A phenylalanine on one of the target's helices gives this site an aromatic landmark among charged and polar side chains. The target is an ImmA/IrrE family metallo-endopeptidase from Campylobacterales, and the design is a 69-residue minibinder. All structures and outcomes here come from computation, and none is measured by experiment.

Target: MKNYEKLKGFTVDASSLLKMLKKSGHNITIPIDVKQIIEILDIPVEFKPDFKKAKITGSISLKDGDLKIWINPLMNQTEERKRFTMAHELGHFMLQLAPTFKDKDYVDETITYNRDENWSLDEMMANRFAAELLMPEEYIKEEYNNIMSGNDKNNIVEKMAKIFKVSVQAMSFRLKGLGYEY

Starting binder: MLSNREAMRLLAYYMSRGMWDEAARVLEENPREEILNFILYYPMPEIPDDPGAKRFLEAVDRVLRRLRR

A model of the two together, with the target as the first chain:
Amino acid sequence: MKNYEKLKGFTVDASSLLKMLKKSGHNITIPIDVKQIIEILDIPVEFKPDFKKAKITGSISLKDGDLKIWINPLMNQTEERKRFTMAHELGHFMLQLAPTFKDKDYVDETITYNRDENWSLDEMMANRFAAELLMPEEYIKEEYNNIMSGNDKNNIVEKMAKIFKVSVQAMSFRLKGLGYEY
Amino acid sequence: MLSNREAMRLLAYYMSRGMWDEAARVLEENPREEILNFILYYPMPEIPDDPGAKRFLEAVDRVLRRLRR
Repeated sequence: MKNYEKLKGFTVDASSLLKMLKKSGHNITIPIDVKQIIEILDIPVEFKPDFKKAKITGSISLKDGDLKIWINPLMNQTEERKRFTMAHELGHFMLQLAPTFKDKDYVDETITYNRDENWSLDEMMANRFAAELLMPEEYIKEEYNNIMSGNDKNNIVEKMAKIFKVSVQAMSFRLKGLGYEY
Repeated sequence: MLSNREAMRLLAYYMSRGMWDEAARVLEENPREEILNFILYYPMPEIPDDPGAKRFLEAVDRVLRRLRR
């Protein structure tokens, strides 16, 4: 029985997933190792180029109980972007696929508009999951306070983005959303 | 004036097309926590370095400060 099958019928957000992993004896530190989390869940991840999918950033599929994540290496050329895309696809599983466990695919394009507002909400929630997984609020609070108690408070967004191994844009929006000044 | 669903639909439409001034207007006319959170987590790759996108980000900052005070 694959570990992701144990989540069938549940909706598990990022903070709950991290708590579950800690209770299972896993050491959770920043930067969050999203690839290890996906491996712990027994979710296959493929990184092979597919030139028929050049505009696709990543995908996750559930078919006959089999879960598969694909990350487009041509669209994820930095470690920060690759980590965020993996967290985003995991978010689709945790929030949208696991609860019903019915066959469905999520195919994520970077530059397309969304004509279906339900798809827009699913994508927003997957991005929220990714942000919360990679930049957990408790660790954000700790690092923000650590830097703000020191003598060099300049470039706090860039410093925190480096510590969490996320893009400056992702960290900036995270800090804005959590109400931190910078 | 707009419901959360209507505002989010317009924002998704405008942001995906780079219509940043229109997106800013929707946000400023609907300055609510739900709409702001939708923007902060919208699946945008990288916001371009152009004047319209900059005005949009400034509108985000203005609404954020208003709501978090």

Residues numbered up to 69 in what follows are the binder's, and higher numbers are the target's. The landmark is Phe173, initially covered by the binder's Leu40, Met44, Ile47 and Leu57. Nearby, Tyr41 lies against the target helix carrying Met124, Asn127 and Arg128. Each variant is built on the baseline, the best design so far, and compared with it. Substitutions come in groups, so any account of a single one is an inference.

L40K+Y42A+D61S changes a helix 3 leucine resting on Phe173 and Lys176, a tyrosine with a backbone hydrogen bond to Asn127, and a helix 4 aspartate paired with Lys176. The variant ranks worse, and its pose is uncertain. Adding a positive charge near Lys176 while removing that lysine's acidic partner is plausibly unfavorable.

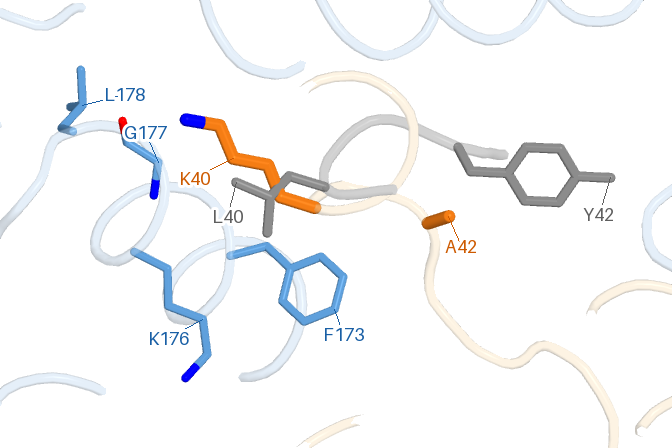
L40K+Y42A overlaid on the earlier pose near Phe173 and Lys176, with old side chains gray, new ones orange and target residues blue. Here and below, any dashes link polar atoms that lie close in one sampled model; a bond that most other predictions lack is treated as absent in the text.

I39M+E46D+L64V alters Ile39, which grazes Phe173, loop residue Glu46, which grazes Gln169, and Leu64, which leans on Lys176 from helix 4. This variant is predicted to bind far more tightly and becomes the baseline. Met39 remains peripheral, Asp46 lightly touches Arg81 and Gln169, and Val64 eases off Lys176. Elsewhere, Pro43 gains packing against Asn127, and Arg68 against Gly179. The binder may sit better overall, but these modest changes do not explain so large a gain.

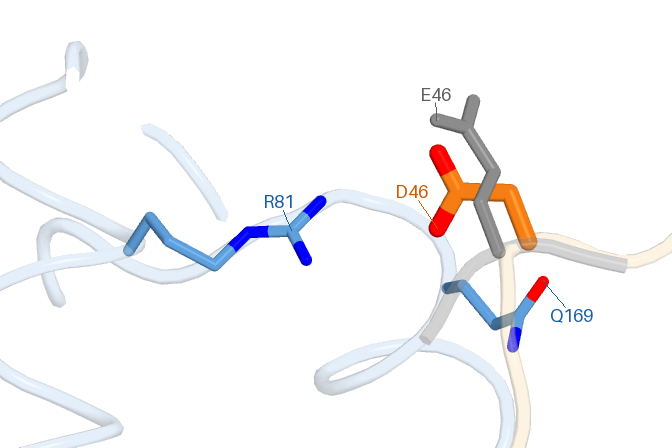
E46D beside the target's Arg81 and Gln169.

In F38Y+Y41W+I47V, the outgoing Phe38 covers Leu121 and Met124, while Ile47 contacts Gln169 and Phe173. Tyr41 lies across Met124, Arg128 and Ala131 and hydrogen-bonds to Asn127 and Arg174. The result is far inferior by the score, with no reliable placement. Tryptophan is bulkier than tyrosine and lacks its hydroxyl, so it may fit poorly and forfeit the bond to Arg174.

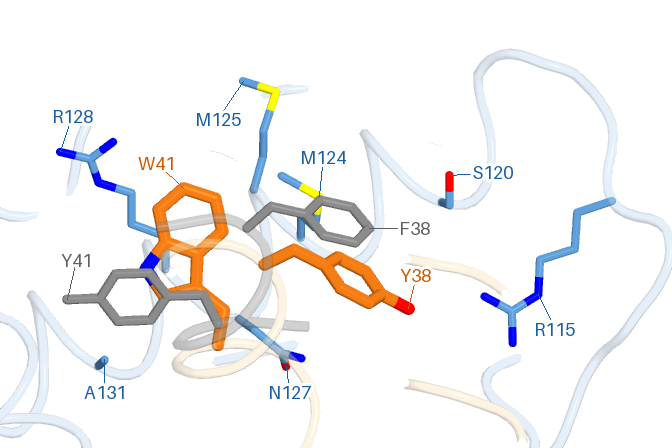
F38Y+Y41W with the target's Met124, Asn127, Arg128 and Ala131.

R9K+L40I+L57Q replaces a helix 1 arginine near the like-charged Arg115, along with two leucines on Phe173. The set is expected to reduce affinity sharply, and its contacts cannot be read with confidence. Isoleucine branches closer to the backbone and glutamine is polar, so either could spoil the nonpolar cover over the ring.

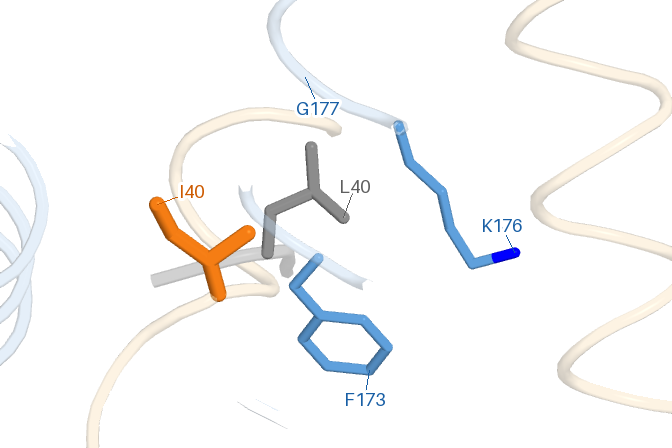
L40I superimposed on the earlier pose, near the target's Phe173, Lys176 and Gly177.

A12L+F38Q+R68Q changes Ala12, which sits against Tyr113, Phe38 on Leu121 and Met124, and Arg68, which hydrogen-bonds to the backbone of Gly177. It ranks far worse and has no dependable pose. Glutamine is probably a poor substitute for a ring lying on two hydrophobic side chains.

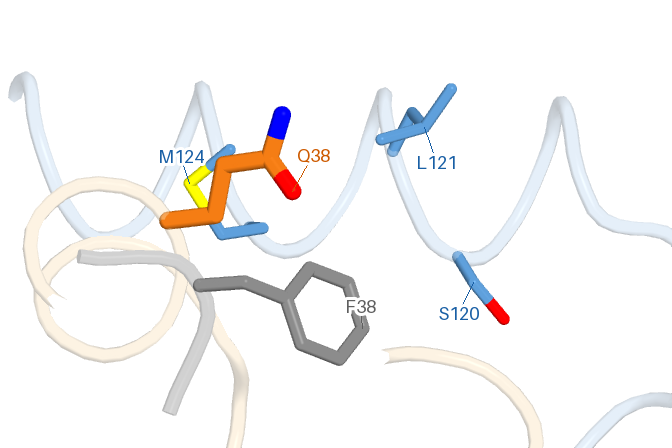
F38Q placed on the earlier pose, with the target's Ser120, Leu121 and Met124.

R5K+F38I+D46V involves the salt bridge from Arg5 to Glu117, the same Phe38 patch, and the light contact of Asp46 with Arg81 and Gln169. Binding is predicted to weaken greatly, and the arrangement is unresolved. Hydrophobicity alone may not suffice at position 38, although losing the acid near Arg81 could also be responsible.

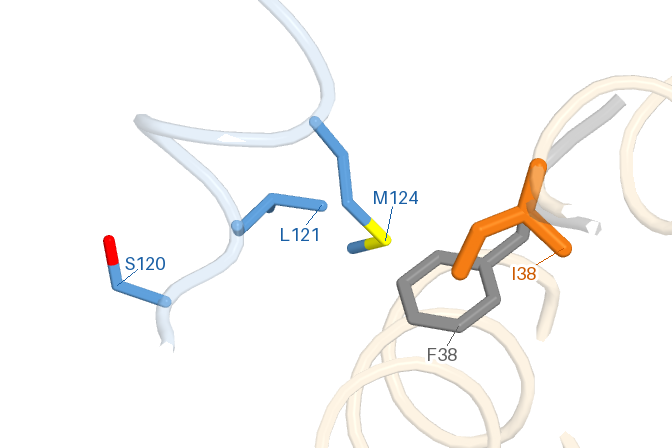
F38I beside the target's Ser120, Leu121 and Met124.

With A12M+L57Q+R68I, the residues replaced touch Tyr113, Phe173 and the Gly177 to Gly179 stretch, respectively. The variant is far inferior by the score and cannot be placed reliably. Isoleucine's side chain cannot donate arginine's hydrogen bond, and glutamine again puts a polar group beside Phe173; either might contribute.

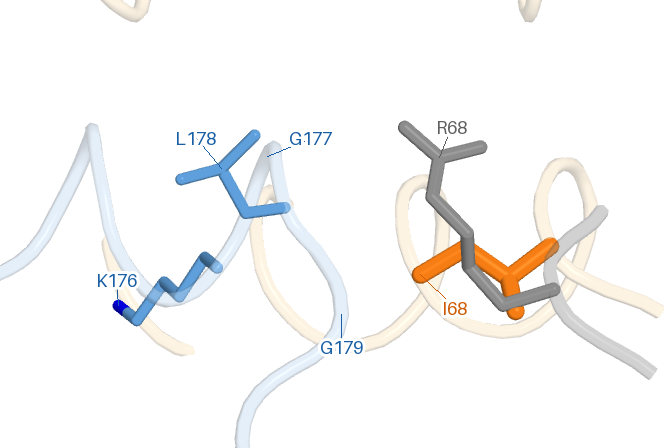
R68I with the target's Lys176 through Gly179.

A12V+S16A+P45S changes two helix 1 residues resting on Tyr113 and a loop proline that brushes Gln169. It is predicted to bind more weakly. Val12 meets Trp119 instead, Ala16 scarcely reaches Tyr113, and Met44 leaves Phe173. Ser45 still brushes Gln169, but without proline's rigidity the loop may hold Met44 less well.

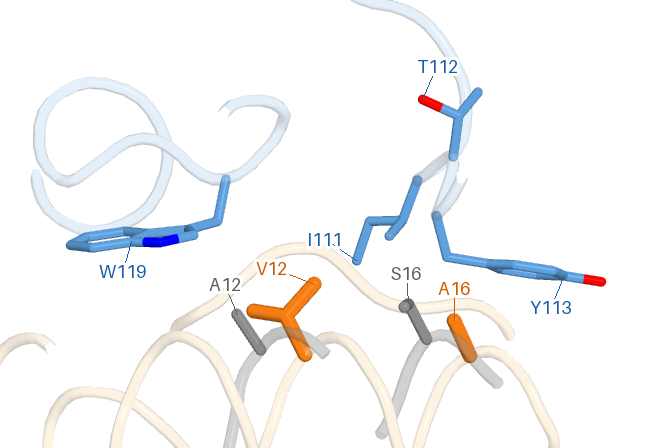
A12V+S16A near the target's Thr112, Tyr113 and Trp119.

S16K+N37Q+M44Y replaces Ser16 on Tyr113, Asn37 at the edge of Met124, and Met44 on Phe173. This combination ranks worse. The binder shifts, with Lys16 against Thr112, Gln37 bonded to the Gly177 backbone, and Tyr44 against Phe84. The new contacts apparently fail to offset the packing lost between position 44 and Phe173 and between Pro43 and Asn127.

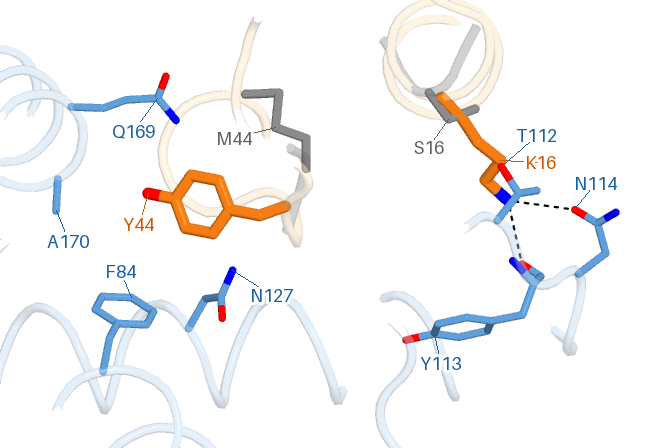
S16K+M44Y with the target's Phe84, Thr112, Tyr113 and Asn127.

R5E+Y41E+D46L acts on the partner of Glu117, the tyrosine spanning Met124 to Ala131, and the aspartate near Arg81. A large drop in affinity is expected, and no trustworthy pose emerges. Glu5 would probably repel Glu117, while Glu41, despite the nearby arginines, offers no ring for packing.

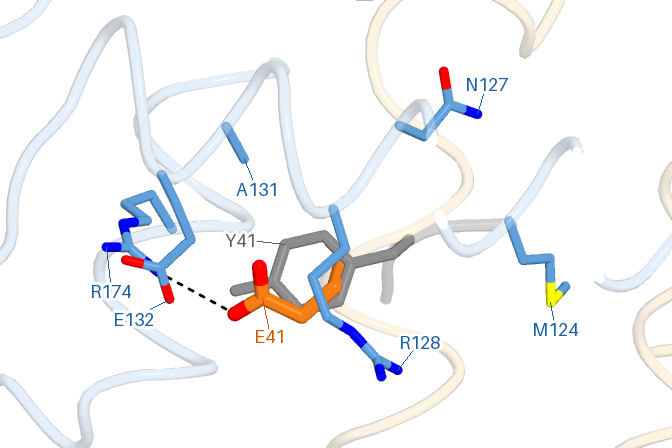
Y41E among the target's Met124, Arg128, Ala131, Glu132 and Arg174.

In Y13R+D46K+R68M, the old residues are Tyr13 against Tyr113, Asp46 near Arg81, and Arg68 bonded to Gly177. The variant ranks far worse, with its position on the target in doubt. Repulsion between Lys46 and Arg81 is one possible cause, alongside lost aromatic packing and a lost hydrogen bond donor.

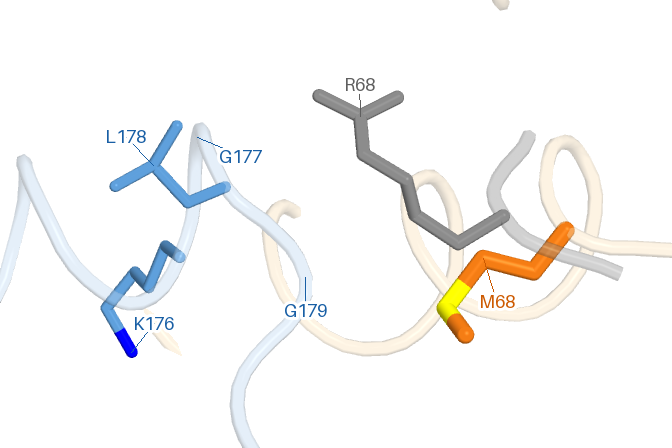
R68M overlaid on the earlier pose beside the target's Gly177 and Gly179.

N37I+D46Q+I47Y changes two marginal contacts, Asn37 near Met124 and Asp46 near Arg81, plus Ile47 on Gln169 and Phe173. It is predicted to bind much more weakly. The geometry is uncertain, but tyrosine may be too large for position 47, and glutamine removes the charge that complements Arg81.

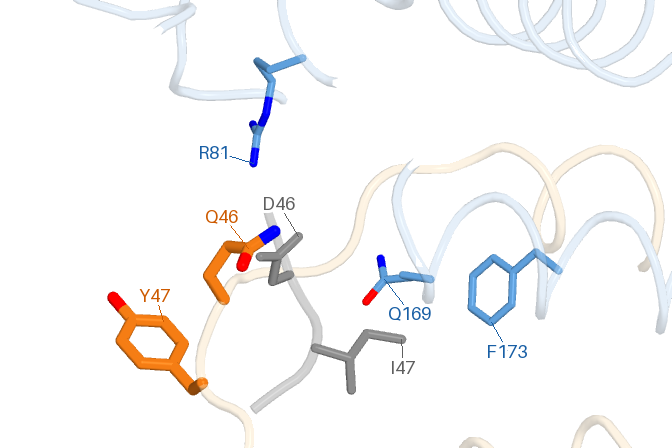
D46Q+I47Y set on the earlier pose, with the target's Arg81, Gln169 and Phe173.

M39V+I47L+F56L alters Met39 at the fringe of Phe173, Ile47 on Gln169 and Phe173, and Phe56, a helix 4 residue without a consistent target contact. The variant is superior by the score and becomes the baseline. In a shifted pose, Val39 stays peripheral, Leu47 keeps its packing but loses a backbone hydrogen bond to Gln169, and Leu56 reaches Phe173. Helix 1 gains contacts along Ile111 to Tyr113, while Pro43 leaves Glu123 and Asn127. A better aliphatic fit around Phe173 may underlie the gain.

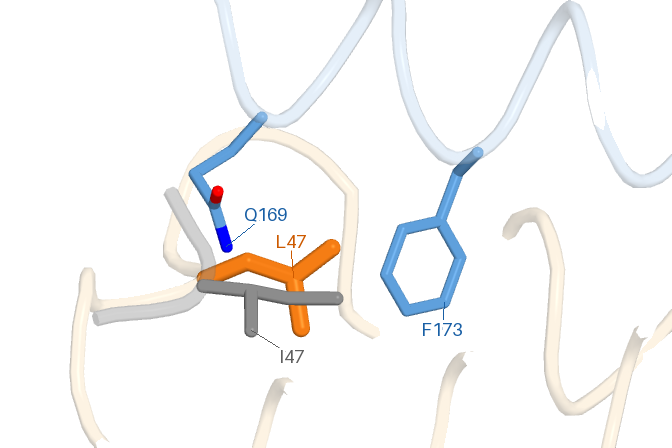
I47L by the target's Gln169 and Phe173, with the old binder laid onto the new pose.

R5K+D46E+L57A starts from Arg5 paired with Glu117, Asp46 now paired with Arg81 and touching Thr110 and Ile111, and Leu57 against Ser172, Phe173 and Lys176. Together the substitutions are expected to enhance affinity, and they are carried forward. Lys5 touches Glu117 without the salt bridge, and Ala57 still meets Phe173. Glu46 keeps the bridge to Arg81 and gains a backbone hydrogen bond to Gln169. Met44 returns to Phe173, Pro45 forms a backbone bond to Ser167, and Val60 meets Lys176. The longer acid and smaller alanine may let the loop and helix 4 settle closer, even as helix 1 loses its recent contacts.

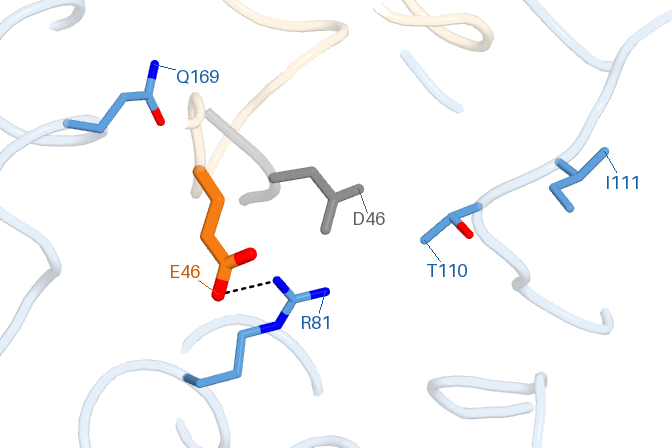
D46E with the target's Arg81, Thr110, Ile111 and Gln169.

S16T+L40M+L47T replaces a serine that skims Thr112 and two leucines on Phe173. It is predicted to weaken binding substantially. Thr16 changes little, but Met40 moves to Gly177, Thr47 makes no lasting contact, and Tyr41 loses its bond to Arg174. Uncovering Phe173 seems a likely cost.

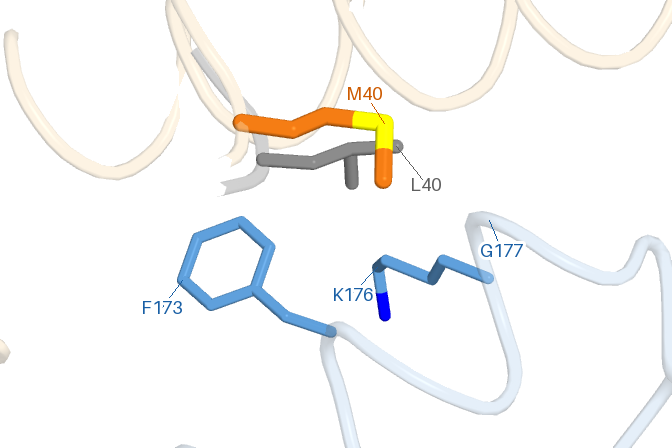
L40M near the target's Phe173, Lys176 and Gly177.

L40N+Y41Q+Y42L changes consecutive helix 3 residues: Leu40 on Phe173, Tyr41 along Met124 to Ala131, and Tyr42 on Ser120 and Met124. The variant is far inferior by the score and lacks a credible pose. Two polar amides and a leucine probably cannot replace so broad a packing surface.

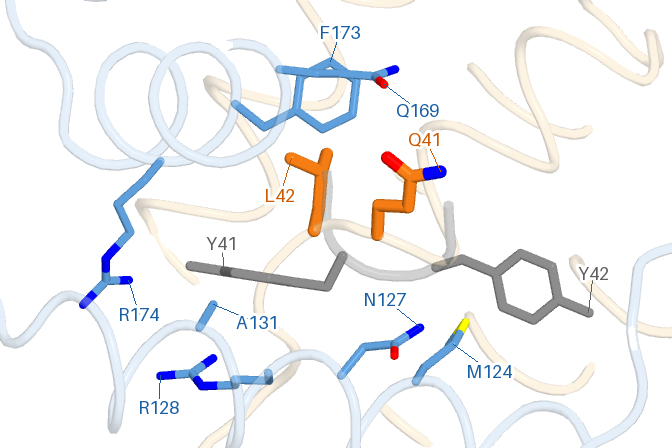
Y41Q+Y42L with the target's Met124, Asn127, Arg128 and Arg174.

Y13D+Y42N+L47W substitutes Tyr13, now without a steady partner, Tyr42 on Ser120 and Met124, and Leu47 on Gln169 and Phe173. It ranks far worse. Asp13 forms a salt bridge with Arg115, Asn42 bonds to the Ser120 backbone, and Trp47 still touches Phe173. However, Phe38 leaves Met124 and Tyr41 leaves Ala131, suggesting that added polar contacts do not repay disturbed central packing.

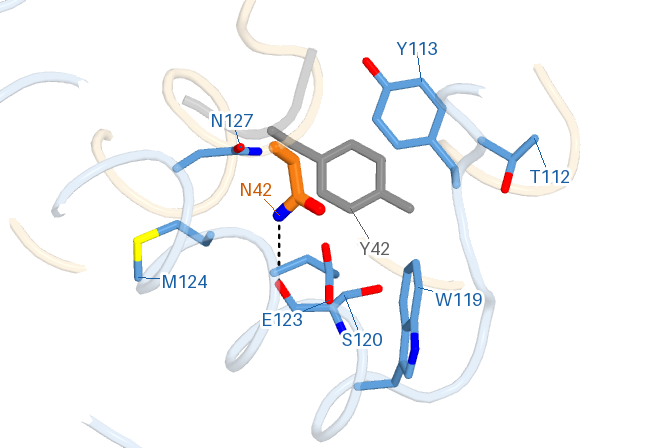
Y42N beside the target's Ser120, Glu123, Met124 and Asn127.

Y41W+M44A+A57Q changes the tyrosine bonded to Asn127 and Arg174, a methionine nestled among Phe84, Ala131, Ala170 and Phe173, and the alanine on Phe173. Much weaker binding is predicted. The binder shifts, and Trp41 retains some packing but neither hydrogen bond. Ala44 only skims Ser167 and Gln169, while Gln57 trades Phe173 for a bond to Gln169. Vacating methionine's hydrophobic pocket probably compounds the losses at position 41.

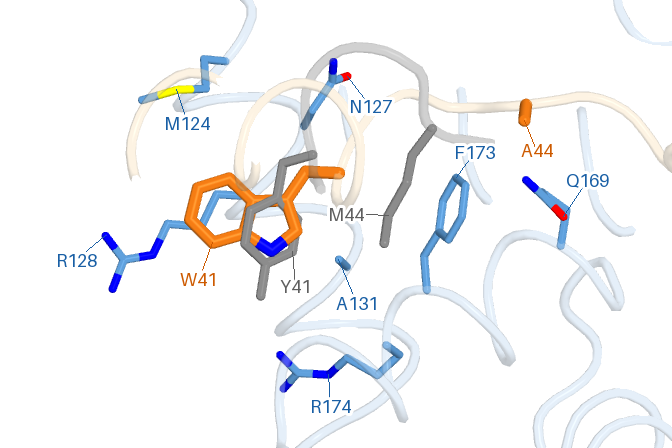
Y41W+M44A among the target's Met124, Asn127, Ala131, Phe173 and Arg174.

The best design overall is the baseline reached with R5K+D46E+L57A. Relative to the start it carries R5K+I39V+I47L+F56L+L57A+L64V, with position 46 back at glutamate. It ranks far better than the starting binder, and its interface is modelled with confidence.

Final binder: MLSNKEAMRLLAYYMSRGMWDEAARVLEENPREEILNFVLYYPMPELPDDPGAKRLAEAVDRVVRRLRR

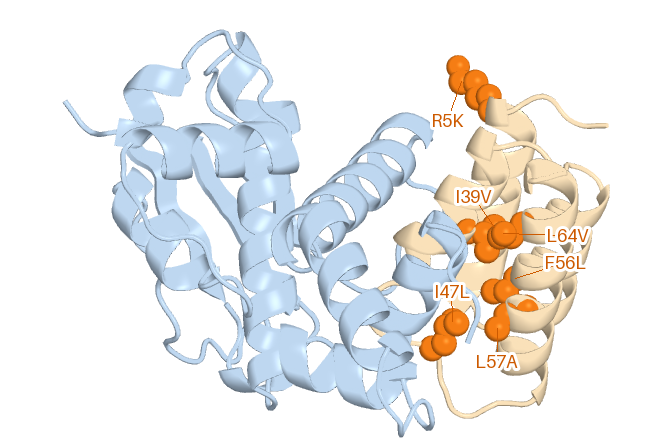
The final complex, with the target pale blue, the binder pale orange and side chains that differ from the start as orange spheres.

The predictions favor an interface carried by helix 3 and the following loop, though no substitution is tested alone. Against the target's Met124 helix, they favor the aromatic Phe38, Tyr41 and Tyr42, with backbone hydrogen bonds to Asn127 and a bond from Tyr41 to Arg174. Around Phe173, they favor nonpolar side chains of the appropriate shape: leucine at 40 and 47, methionine at 44, and a residue as small as alanine at 57. At the rim, they favor complementary charges, with an acid at 46 for Arg81, Asp61 for Lys176, and basic residues on helix 1 for Glu117.

The variants that score poorly suggest avoiding polar replacements around Phe173, large aromatics at 44 or 47, loss of the acid at 46, and any exchange of the three helix 3 aromatics, even for another ring. Replacing Arg68 also accompanies poor scores, although it makes no steady contact in the final model. On this target, the predictions tend to reward preserving the central packing over adding polar contacts at its expense.